Biochemist: The target is a four-helix bundle protein from Verrucomicrobiota, possibly just one domain of it. Its sequence is METFEKLEVWREGKELAVEIYRSFRGCRDFSFRDQIQRAAVSVPANIAEGLERNSPAECKQFMSFAKGSAGEVRAFLLIAEEVQLLDKDQAQRLREQAIRVSKRLYRFILSLEARFHLKRGGCRTPFPPST

The starting design, a 93-residue minibinder, is GETVIEEIEIDQEEAIDILGDEEEIQERFGGDIVRERIYNDEDGNGVVEITMRNRNDPNQLIILRVIWLAPEDDDDEDEDAEPAIKMKVSVRN

Modelled complex:
């Protein structure tokens, strides 16, 4: 079993979080900044937690949480662009990065579902029904 | 080196069928599993890689890869389009 630090999907999630922190360092809308930064760090945090689990169903669940957090980052970036907390080019680059992370998580989740016969889109709880 | 002996396009249901049970995989490909990896590669593909020792040739490895392919435009806002999927079987002496 490899540590999460060696996995490409974790590294991409971590880099997204770093770029969000960097981009919002001077932001004076503290409530907005806190929210997007929390969403951003949840991406690599959930990936790491999923990879530390021994249950494939739990791993998938945390990868799904990570994907949800990447989607939340994307939604916040659309708002940040509209209210001019970021310029258009910067917001676009960060959104593209968040989309790449989300799509990599999606393909990882599909591979888990196939390998371990997990139900598609079904697990929204931390505990699968048969534990 | 590694020699590809089969490469076909499949769908998700076929991937589930191929990958679902360790004993079924071993019987289907004629090998005993010695390693399994699940990861994203450098291109962002999702990969399940299963390496088996050939039951009929202990000096040969059989490598099954099922690959959920990243599209060329992986940062397009159409997020969750179903990926193309490839099954690739290789041997390595």
């Amino acid at each position: 079993m490899e540590t999460f630090e060696k996995l490409e999907v974790w590294r991409e999630g971590k880099e997204l979080a770093v770029e969000i922190y960097r981009s919002f360092r001077g932001c004076r809308d503290f409530s907005f900044r806190d929210q997007i930064q929390r969403a951003a760090v949840s991406v690599p945090a959930n990936i790491a937690e999923g990879l530390e689990r021994n249950s494939p169903a739990e791993c998938k669940q945390f990868m799904s949480f990570a994907k949800g957090s990447a989607g939340e980052v994307r939604a916040f970036l659309l708002i940040a662009e509209e209210v001019q907390l970021l310029d258009k080019d910067q917001a676009q680059r960060l959104r593209e990065q968040a989309i790449r992370v989300s799509k990599r998580l999606y393909r990882f989740i599909l591979s888990l579902e196939a390998r371990f016969h997990l139900k598609r889109g079904g697990c929204r709880t931390p505990f699968p029904p048969s534990t | 080196g590694e020699t590809v002996i089969e490469e076909i396009e499949i769908d998700q249901e076929e991937a589930i069928d191929i990958l679902g049970d360790e004993e079924e995989i071993q019987e289907r490909f004629g090998g005993d599993i010695v390693r399994e990896r699940i990861y994203n590669d450098e291109d962002g593909n999702g990969v399940v890689e299963i390496t088996m020792r050939n039951r009929n040739d202990p000096n040969q490895l059989i490598i099954l890869r099922v690959i959920w392919l990243a599209p060329e435009d992986d940062d397009d806002e159409d997020e969750d389009a179903e990926p193309a999927i490839k099954m690739k079987v290789s041997v390595r002496n």

Where is the site?

Structural biologist: Mainly along the target's last helix, where the basic Lys103, Arg104, Arg107 and Arg115 lie among the hydrophobic Phe108, Leu110, Leu112 and Phe116. All structures and effects here are computed, with no experimental confirmation. Each step is compared with the parent, the best design so far.

Biochemist: Take I38W+N40D. On the binder's second strand, Ile38 packs against target Phe108, Leu112, Arg115 and Phe116, while Asn40 touches Phe108 and hydrogen-bonds to the Arg104 backbone. Does the modelled complex tighten or loosen?

Structural biologist: It loosens, so the parent stays. Asp40 gains a salt bridge to target Arg104 and backbone partners in Glu8 and Val9, but both positions lose Phe108. The indole may fit poorly, though this step cannot separate the substitutions.

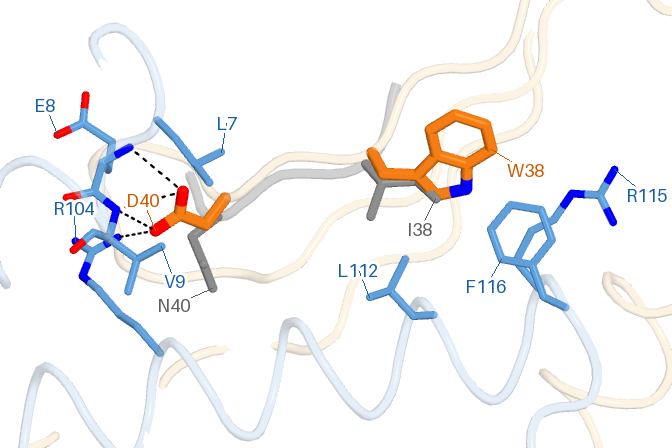
I38W+N40D near target Glu8, Val9, Arg104, Leu112, Arg115 and Phe116, with old side chains gray, new ones orange and target residues blue. Only one of the repeated predictions is pictured each time, with dashes for its possible hydrogen bonds; only those that persist from model to model count as bonds in the text.

Biochemist: Leu19, in the binder's first helix, rests on target Ala114 and Arg115, and loop residue Glu82 pairs with target Arg120. Does L19M+E82A lose predicted affinity?

Structural biologist: No, it is about the same, and neither is kept. Met19 covers the same residues, its backbone hydrogen bond moving from target Arg115 to His117. Ala82 gives up the salt bridge, which seems dispensable.

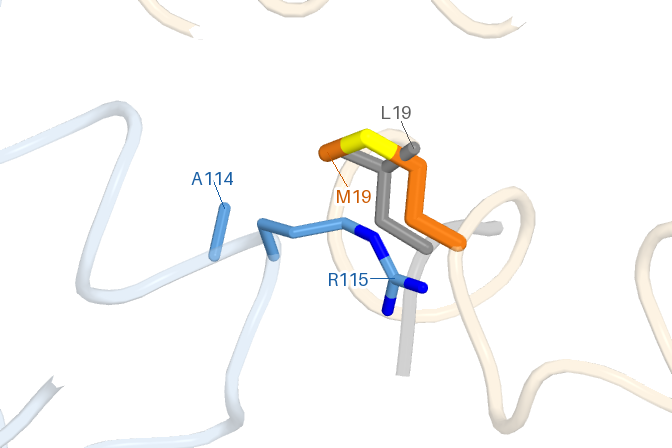
L19M beside target Ala114 and Arg115.

Biochemist: Binder Ile16, in the first helix, lies against target Ala114 and His117. Glu22, in the second, only grazes Arg115. Could I16K+E22D give a tighter hold?

Structural biologist: Yes, the predicted hold is tighter, and this becomes the parent. Lys16 keeps the Ala114 contact and a backbone hydrogen bond to His117. Asp22 forms a salt bridge with target Arg115, and binder Ile50 now packs there too. Better engagement of that arginine is a plausible cause, but neither substitution is tested alone.

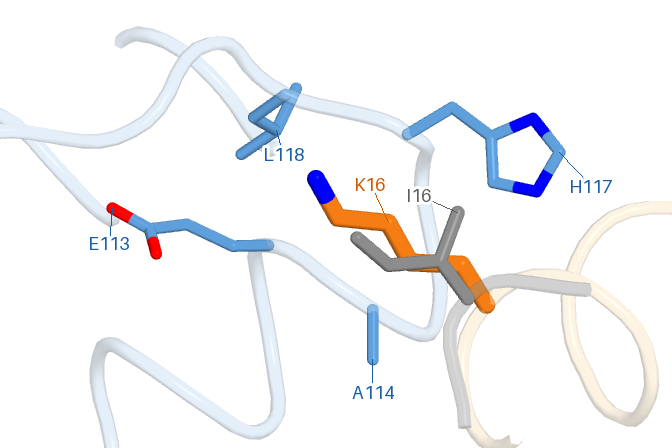
I16K among target Glu113, Ala114, His117 and Leu118.

Biochemist: In the binder's long loop, Leu69 brushes target Arg107, and Pro83 sits on Arg107 and Leu110. Judge L69D+P83W: does predicted binding drop?

Structural biologist: Yes, sharply. Asp69 finds no lasting partner, Trp83 trades Arg107 for target Tyr106, and binder Trp68 also loses Arg107. Replacing a rigid proline and adding a charge may unsettle the loop.

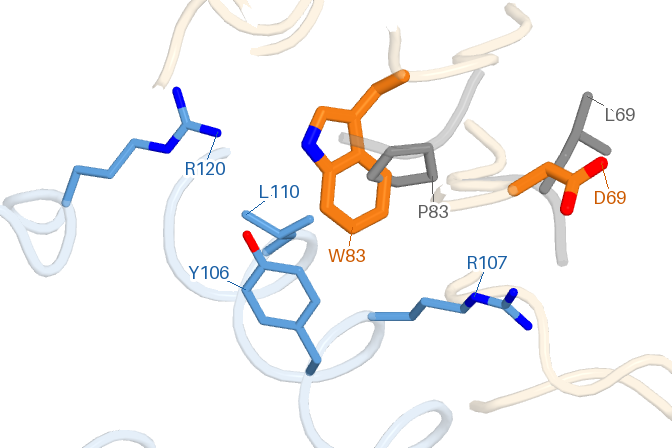
L69D+P83W near target Tyr106, Arg107, Leu110 and Arg120.

Biochemist: Glu36, on the binder's second strand, packs against target Arg115 and forms a salt bridge with it. Is E36Q likely to gain or lose affinity?

Structural biologist: Likely neither, and Glu36 stays. The glutamine keeps the packing and offers a hydrogen bond instead. With binder Asp22 already pairing with that arginine, a neutral partner may suffice.

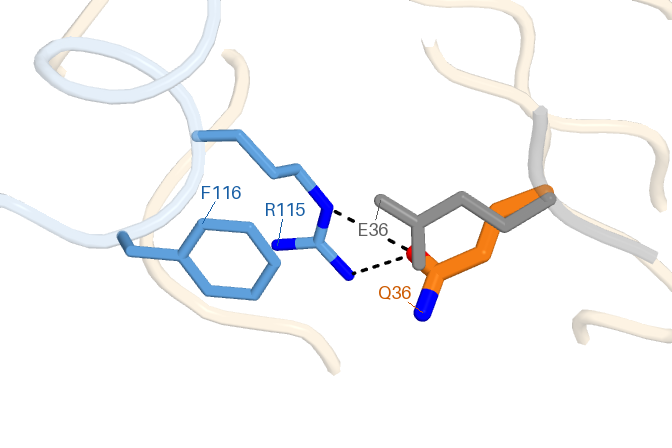
E36Q beside target Arg115 and Phe116.

Biochemist: Gly46, on the binder's third strand, makes only slight contact with target Arg107. What does G46N do to predicted affinity?

Structural biologist: Reduces it greatly. Asn46 reaches target Arg107 and Phe108 and hydrogen-bonds to Ser111, but binder Ile38 loses Leu112 and Asn40 loses its hydrogen bond to Arg104. A side chain here probably wedges the sheet away from the helix.

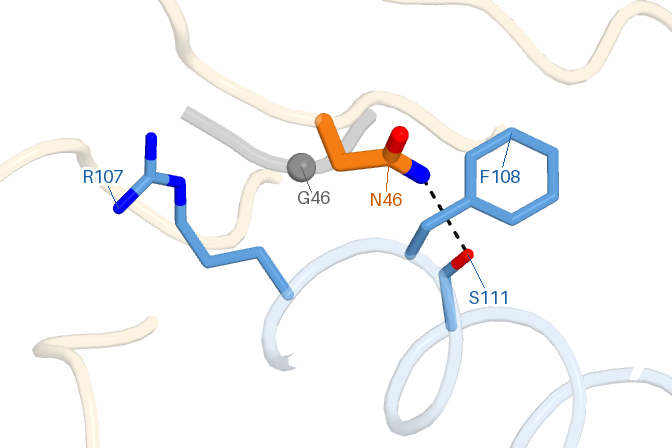
G46N facing target Arg107, Phe108 and Ser111.

Biochemist: Binder Ile38 spans the patch around target Leu112, and loop residue Asp74 touches Lys103 and pairs with Arg107. Does I38V+D74E tighten or loosen the modelled complex?

Structural biologist: It loosens it. Glu74 keeps the salt bridge, whereas Val38 retains only target Phe108. Valine looks too short to cover the patch, though the substitutions come together.

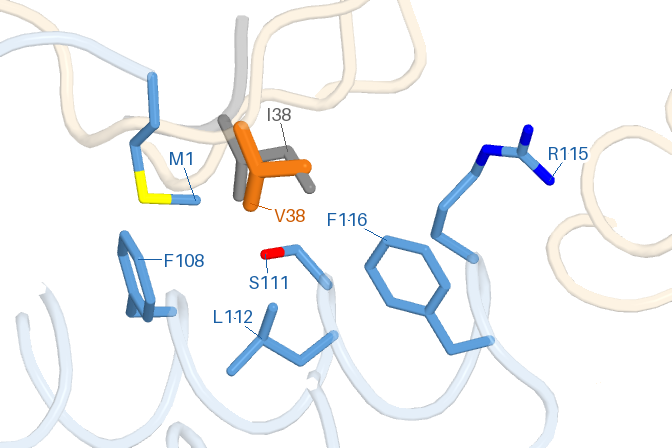
I38V near target Phe108, Ser111, Leu112, Arg115 and Phe116.

Biochemist: Ile50, on the binder's third strand, leans on target Arg115. Does I50L lose affinity?

Structural biologist: No, predicted affinity is preserved, and the parent stands. Leucine makes the same contact, although binder Glu36 stops packing there. Either isomer seems to suit the arginine's aliphatic stem.

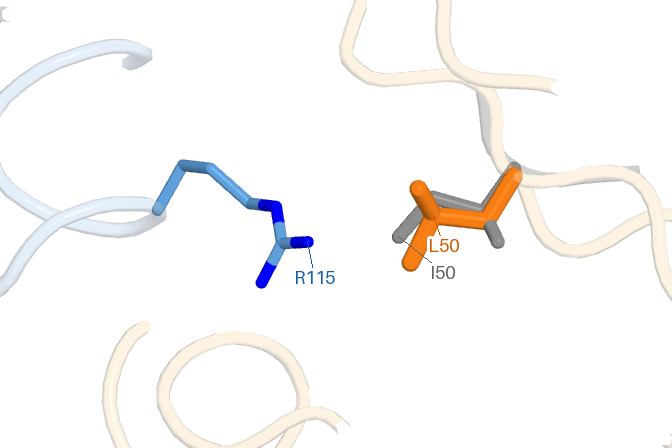
I50L beside target Arg115.

Biochemist: Ile38 again, on its hydrophobic patch, now with binder loop residue Ala70, which skims target Arg107. Could I38Y+A70E give a tighter hold?

Structural biologist: No, a much looser one is predicted. Glu70 gains a salt bridge to Arg107, but Tyr38 loses target Phe108 and Leu112, and binder Glu36 and Val48 stop packing on Arg115. As with tryptophan, the ring may disrupt the fit, though Glu70 could contribute.

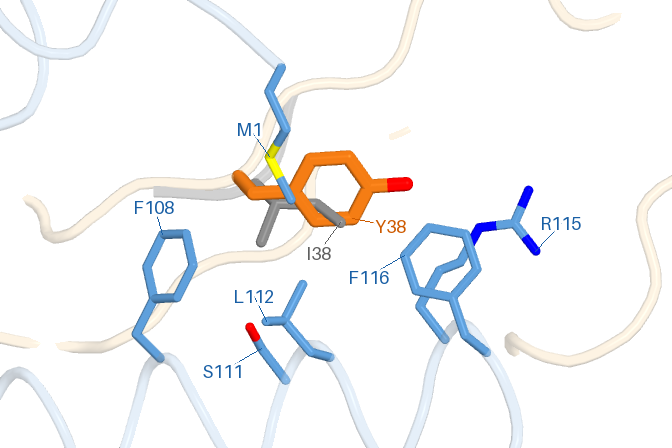
I38Y near target Phe108, Ser111, Leu112, Arg115 and Phe116.

Biochemist: In this parent, Asn40 touches target Arg104 and hydrogen-bonds to its backbone. Judge N40D alone: does predicted binding drop?

Structural biologist: No, it climbs, giving a new parent. Asp40 forms a salt bridge with Arg104 and hydrogen-bonds to the backbone of target Glu8 and Val9, while the backbone of binder Asp41 bonds to Arg104. The carboxylate apparently ties together two separate stretches of the target. That also points to Trp38 as the liability in the first step.

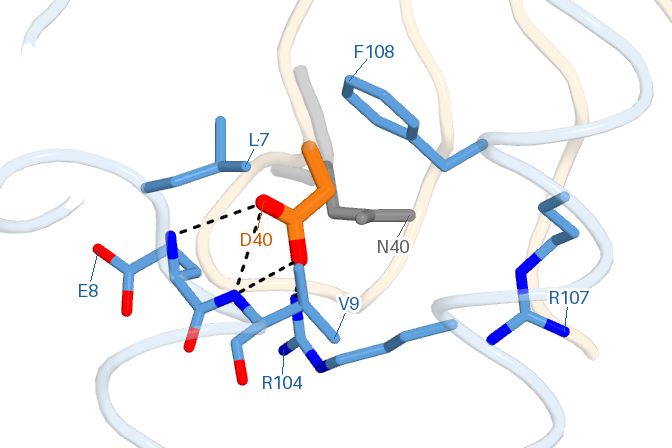
N40D among target Leu7, Glu8, Val9, Arg104, Arg107 and Phe108.

Biochemist: Trp68, on the binder's fourth strand, covers target Arg107, Leu110, Ser111 and Ala114, and Ala70 skims Arg107. Is W68F+A70S likely to gain or lose affinity?

Structural biologist: Likely to lose it. Phe68 touches the same residues and Ser70 stays marginal, but binder Gln12 loses its packing and hydrogen bond with target Leu110. The smaller ring may fill the space less well, although serine is not ruled out.

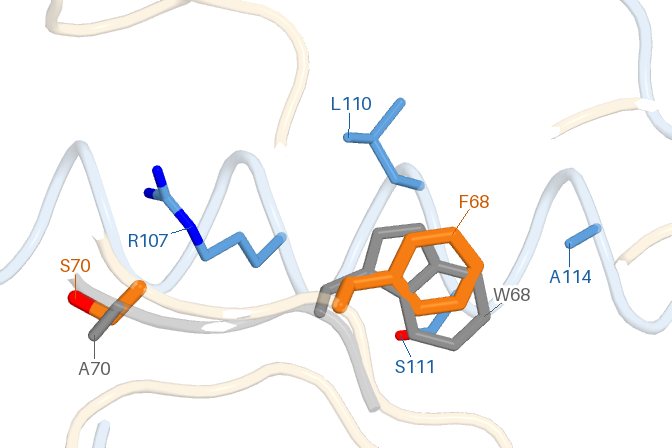
W68F+A70S near target Arg107, Leu110, Ser111 and Ala114.

Biochemist: Glu79, in the binder's long loop, now just brushes target Lys103 and Tyr106. What does E79S do to predicted affinity?

Structural biologist: Leaves it much as it is, so Glu79 remains. Serine only grazes Lys103, and there was probably little to lose.

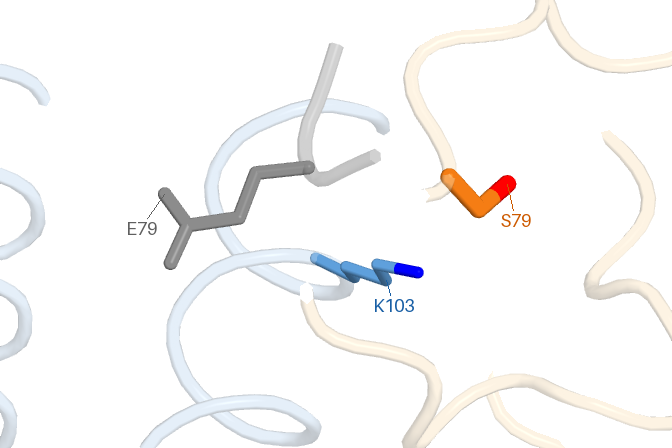
E79S near target Lys103, with the old binder laid onto the new pose.

Biochemist: Binder Leu19 rests on target Ala114 and Arg115, while Glu82 hydrogen-bonds to Tyr106 and pairs with Arg120. Does L19V+E82I tighten or loosen the modelled complex?

Structural biologist: Neither, and the parent is retained. Val19 reproduces leucine's contacts, and Ile82 gives up both polar interactions. As with L19M+E82A, both positions appear tolerant.

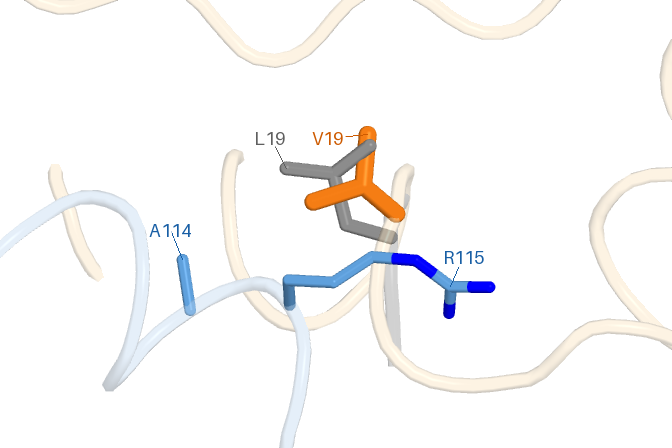
L19V beside target Ala114 and Arg115.

Biochemist: Binder Asp74 touches target Lys103 and pairs with Arg107. Does D74E alone lose affinity?

Structural biologist: No, predicted affinity holds, and Asp74 stays. Glu74 drops the salt bridge and bonds to Lys103 through its backbone. That tolerance suggests Val38 caused the loss in I38V+D74E, albeit on a different parent.

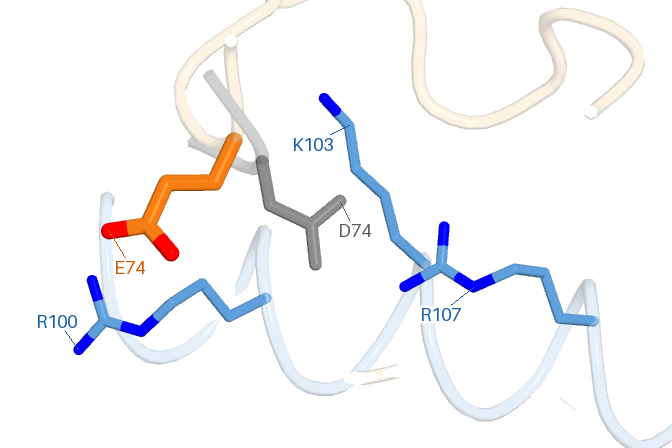
D74E near target Arg100, Lys103 and Arg107.

Biochemist: Binder Gly46 lies just within reach of target Arg107. Could G46E give a tighter hold?

Structural biologist: No, the predicted hold is far looser. Glu46 presses on target Arg107 and Phe108 without forming a salt bridge, and binder Ile38 loses Phe108 and Leu112. Asparagine also displaced Ile38, so lack of room is the likely problem.

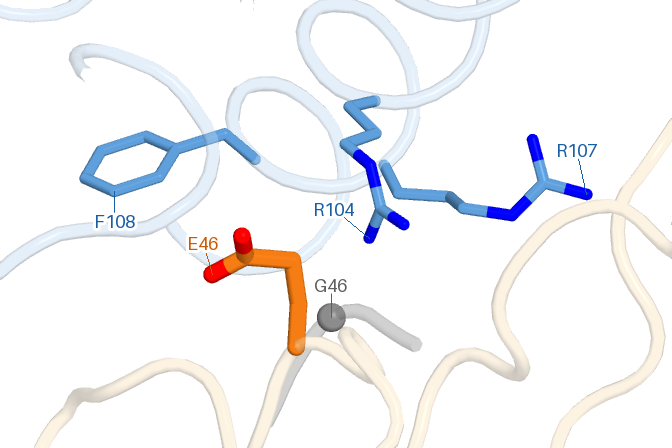
G46E facing target Arg104, Arg107 and Phe108.

Biochemist: On the binder's second strand, Tyr39 grazes target Leu7 and Phe108, and Asp40 links Glu8, Val9 and Arg104. Judge Y39E+D40Q: does predicted binding drop?

Structural biologist: Yes, steeply. Glu39 hardly touches the target. Gln40 hydrogen-bonds to the Val9 and Arg104 backbones but loses Glu8 and the salt bridge, and binder Asp41 lets go of Arg104. The missing charge at 40 may matter, as may losing the tyrosine.

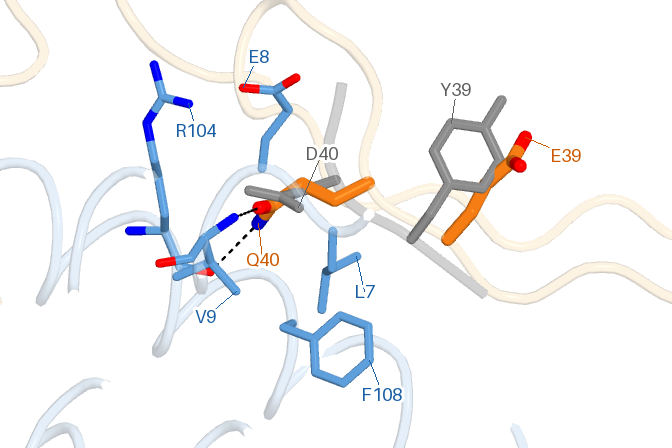
Y39E+D40Q near target Leu7, Glu8, Val9, Arg104 and Phe108.

Biochemist: Gln12, in the binder's first helix, packs on target Leu110 and hydrogen-bonds to its backbone, and Asp40 links Glu8, Val9 and Arg104. Is Q12V+D40E likely to gain or lose affinity?

Structural biologist: Likely to lose a great deal. Val12 makes no stable contact, and binder Lys16 loses its hydrogen bond to target His117. Glu40 keeps the salt bridge but not the hydrogen bond to Glu8. A loosened first helix, an overlong acid, or both could be responsible.

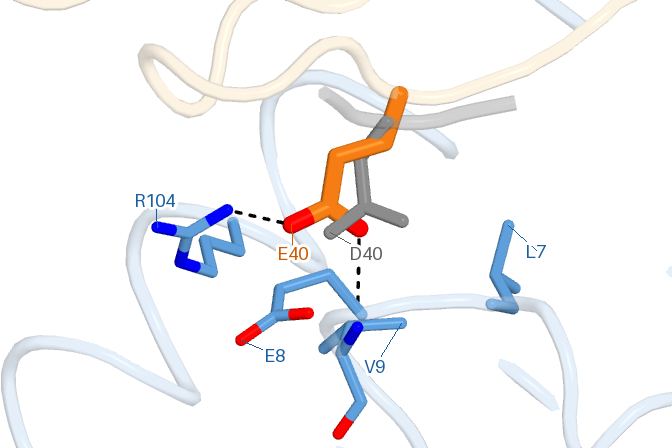
D40E among target Leu7, Glu8, Val9 and Arg104.

Biochemist: Which design comes out best overall?

Structural biologist: The one carrying I16K+E22D+N40D, predicted to bind far better than the start, with a confidently modelled interface. Its sequence is GETVIEEIEIDQEEAKDILGDDEEIQERFGGDIVRERIYDDEDGNGVVEITMRNRNDPNQLIILRVIWLAPEDDDDEDEDAEPAIKMKVSVRN

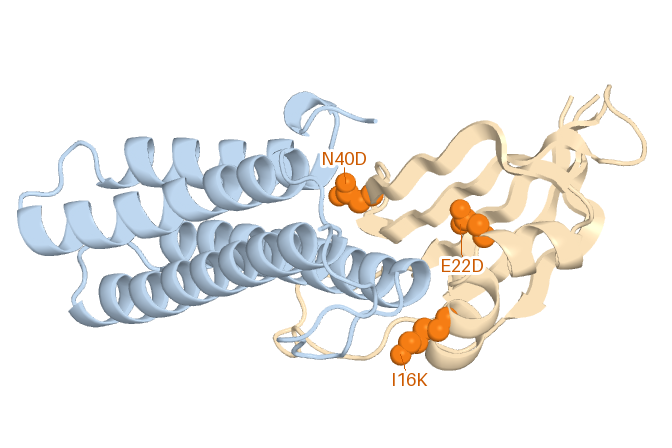
The final complex, with the target pale blue, the binder pale orange and side chains that differ from the start as orange spheres.

Biochemist: So what does this target want from a binder?

Structural biologist: The predictions favor a sheet lying close against the target's last helix. That means glycine at binder position 46, and a medium-sized hydrophobic residue, Ile38, on target Phe108, Leu112, Arg115 and Phe116. They favor short acids at the basic residues: Asp40 between target Arg104 and the Glu8–Val9 backbone, and probably Asp22, introduced with Lys16, at Arg115. Binder Trp68, Gln12 and Pro83 look worth keeping around target Leu110, though each is changed only in a pair. Binder positions 19, 36, 50, 74, 79 and 82 tolerate the replacements tried.

The models argue against adding a side chain at 46, against aromatics or valine at 38, and, less certainly, against longer residues at 40. A new salt bridge or hydrogen bond is unlikely to pay if the packing around Ile38 is lost with it.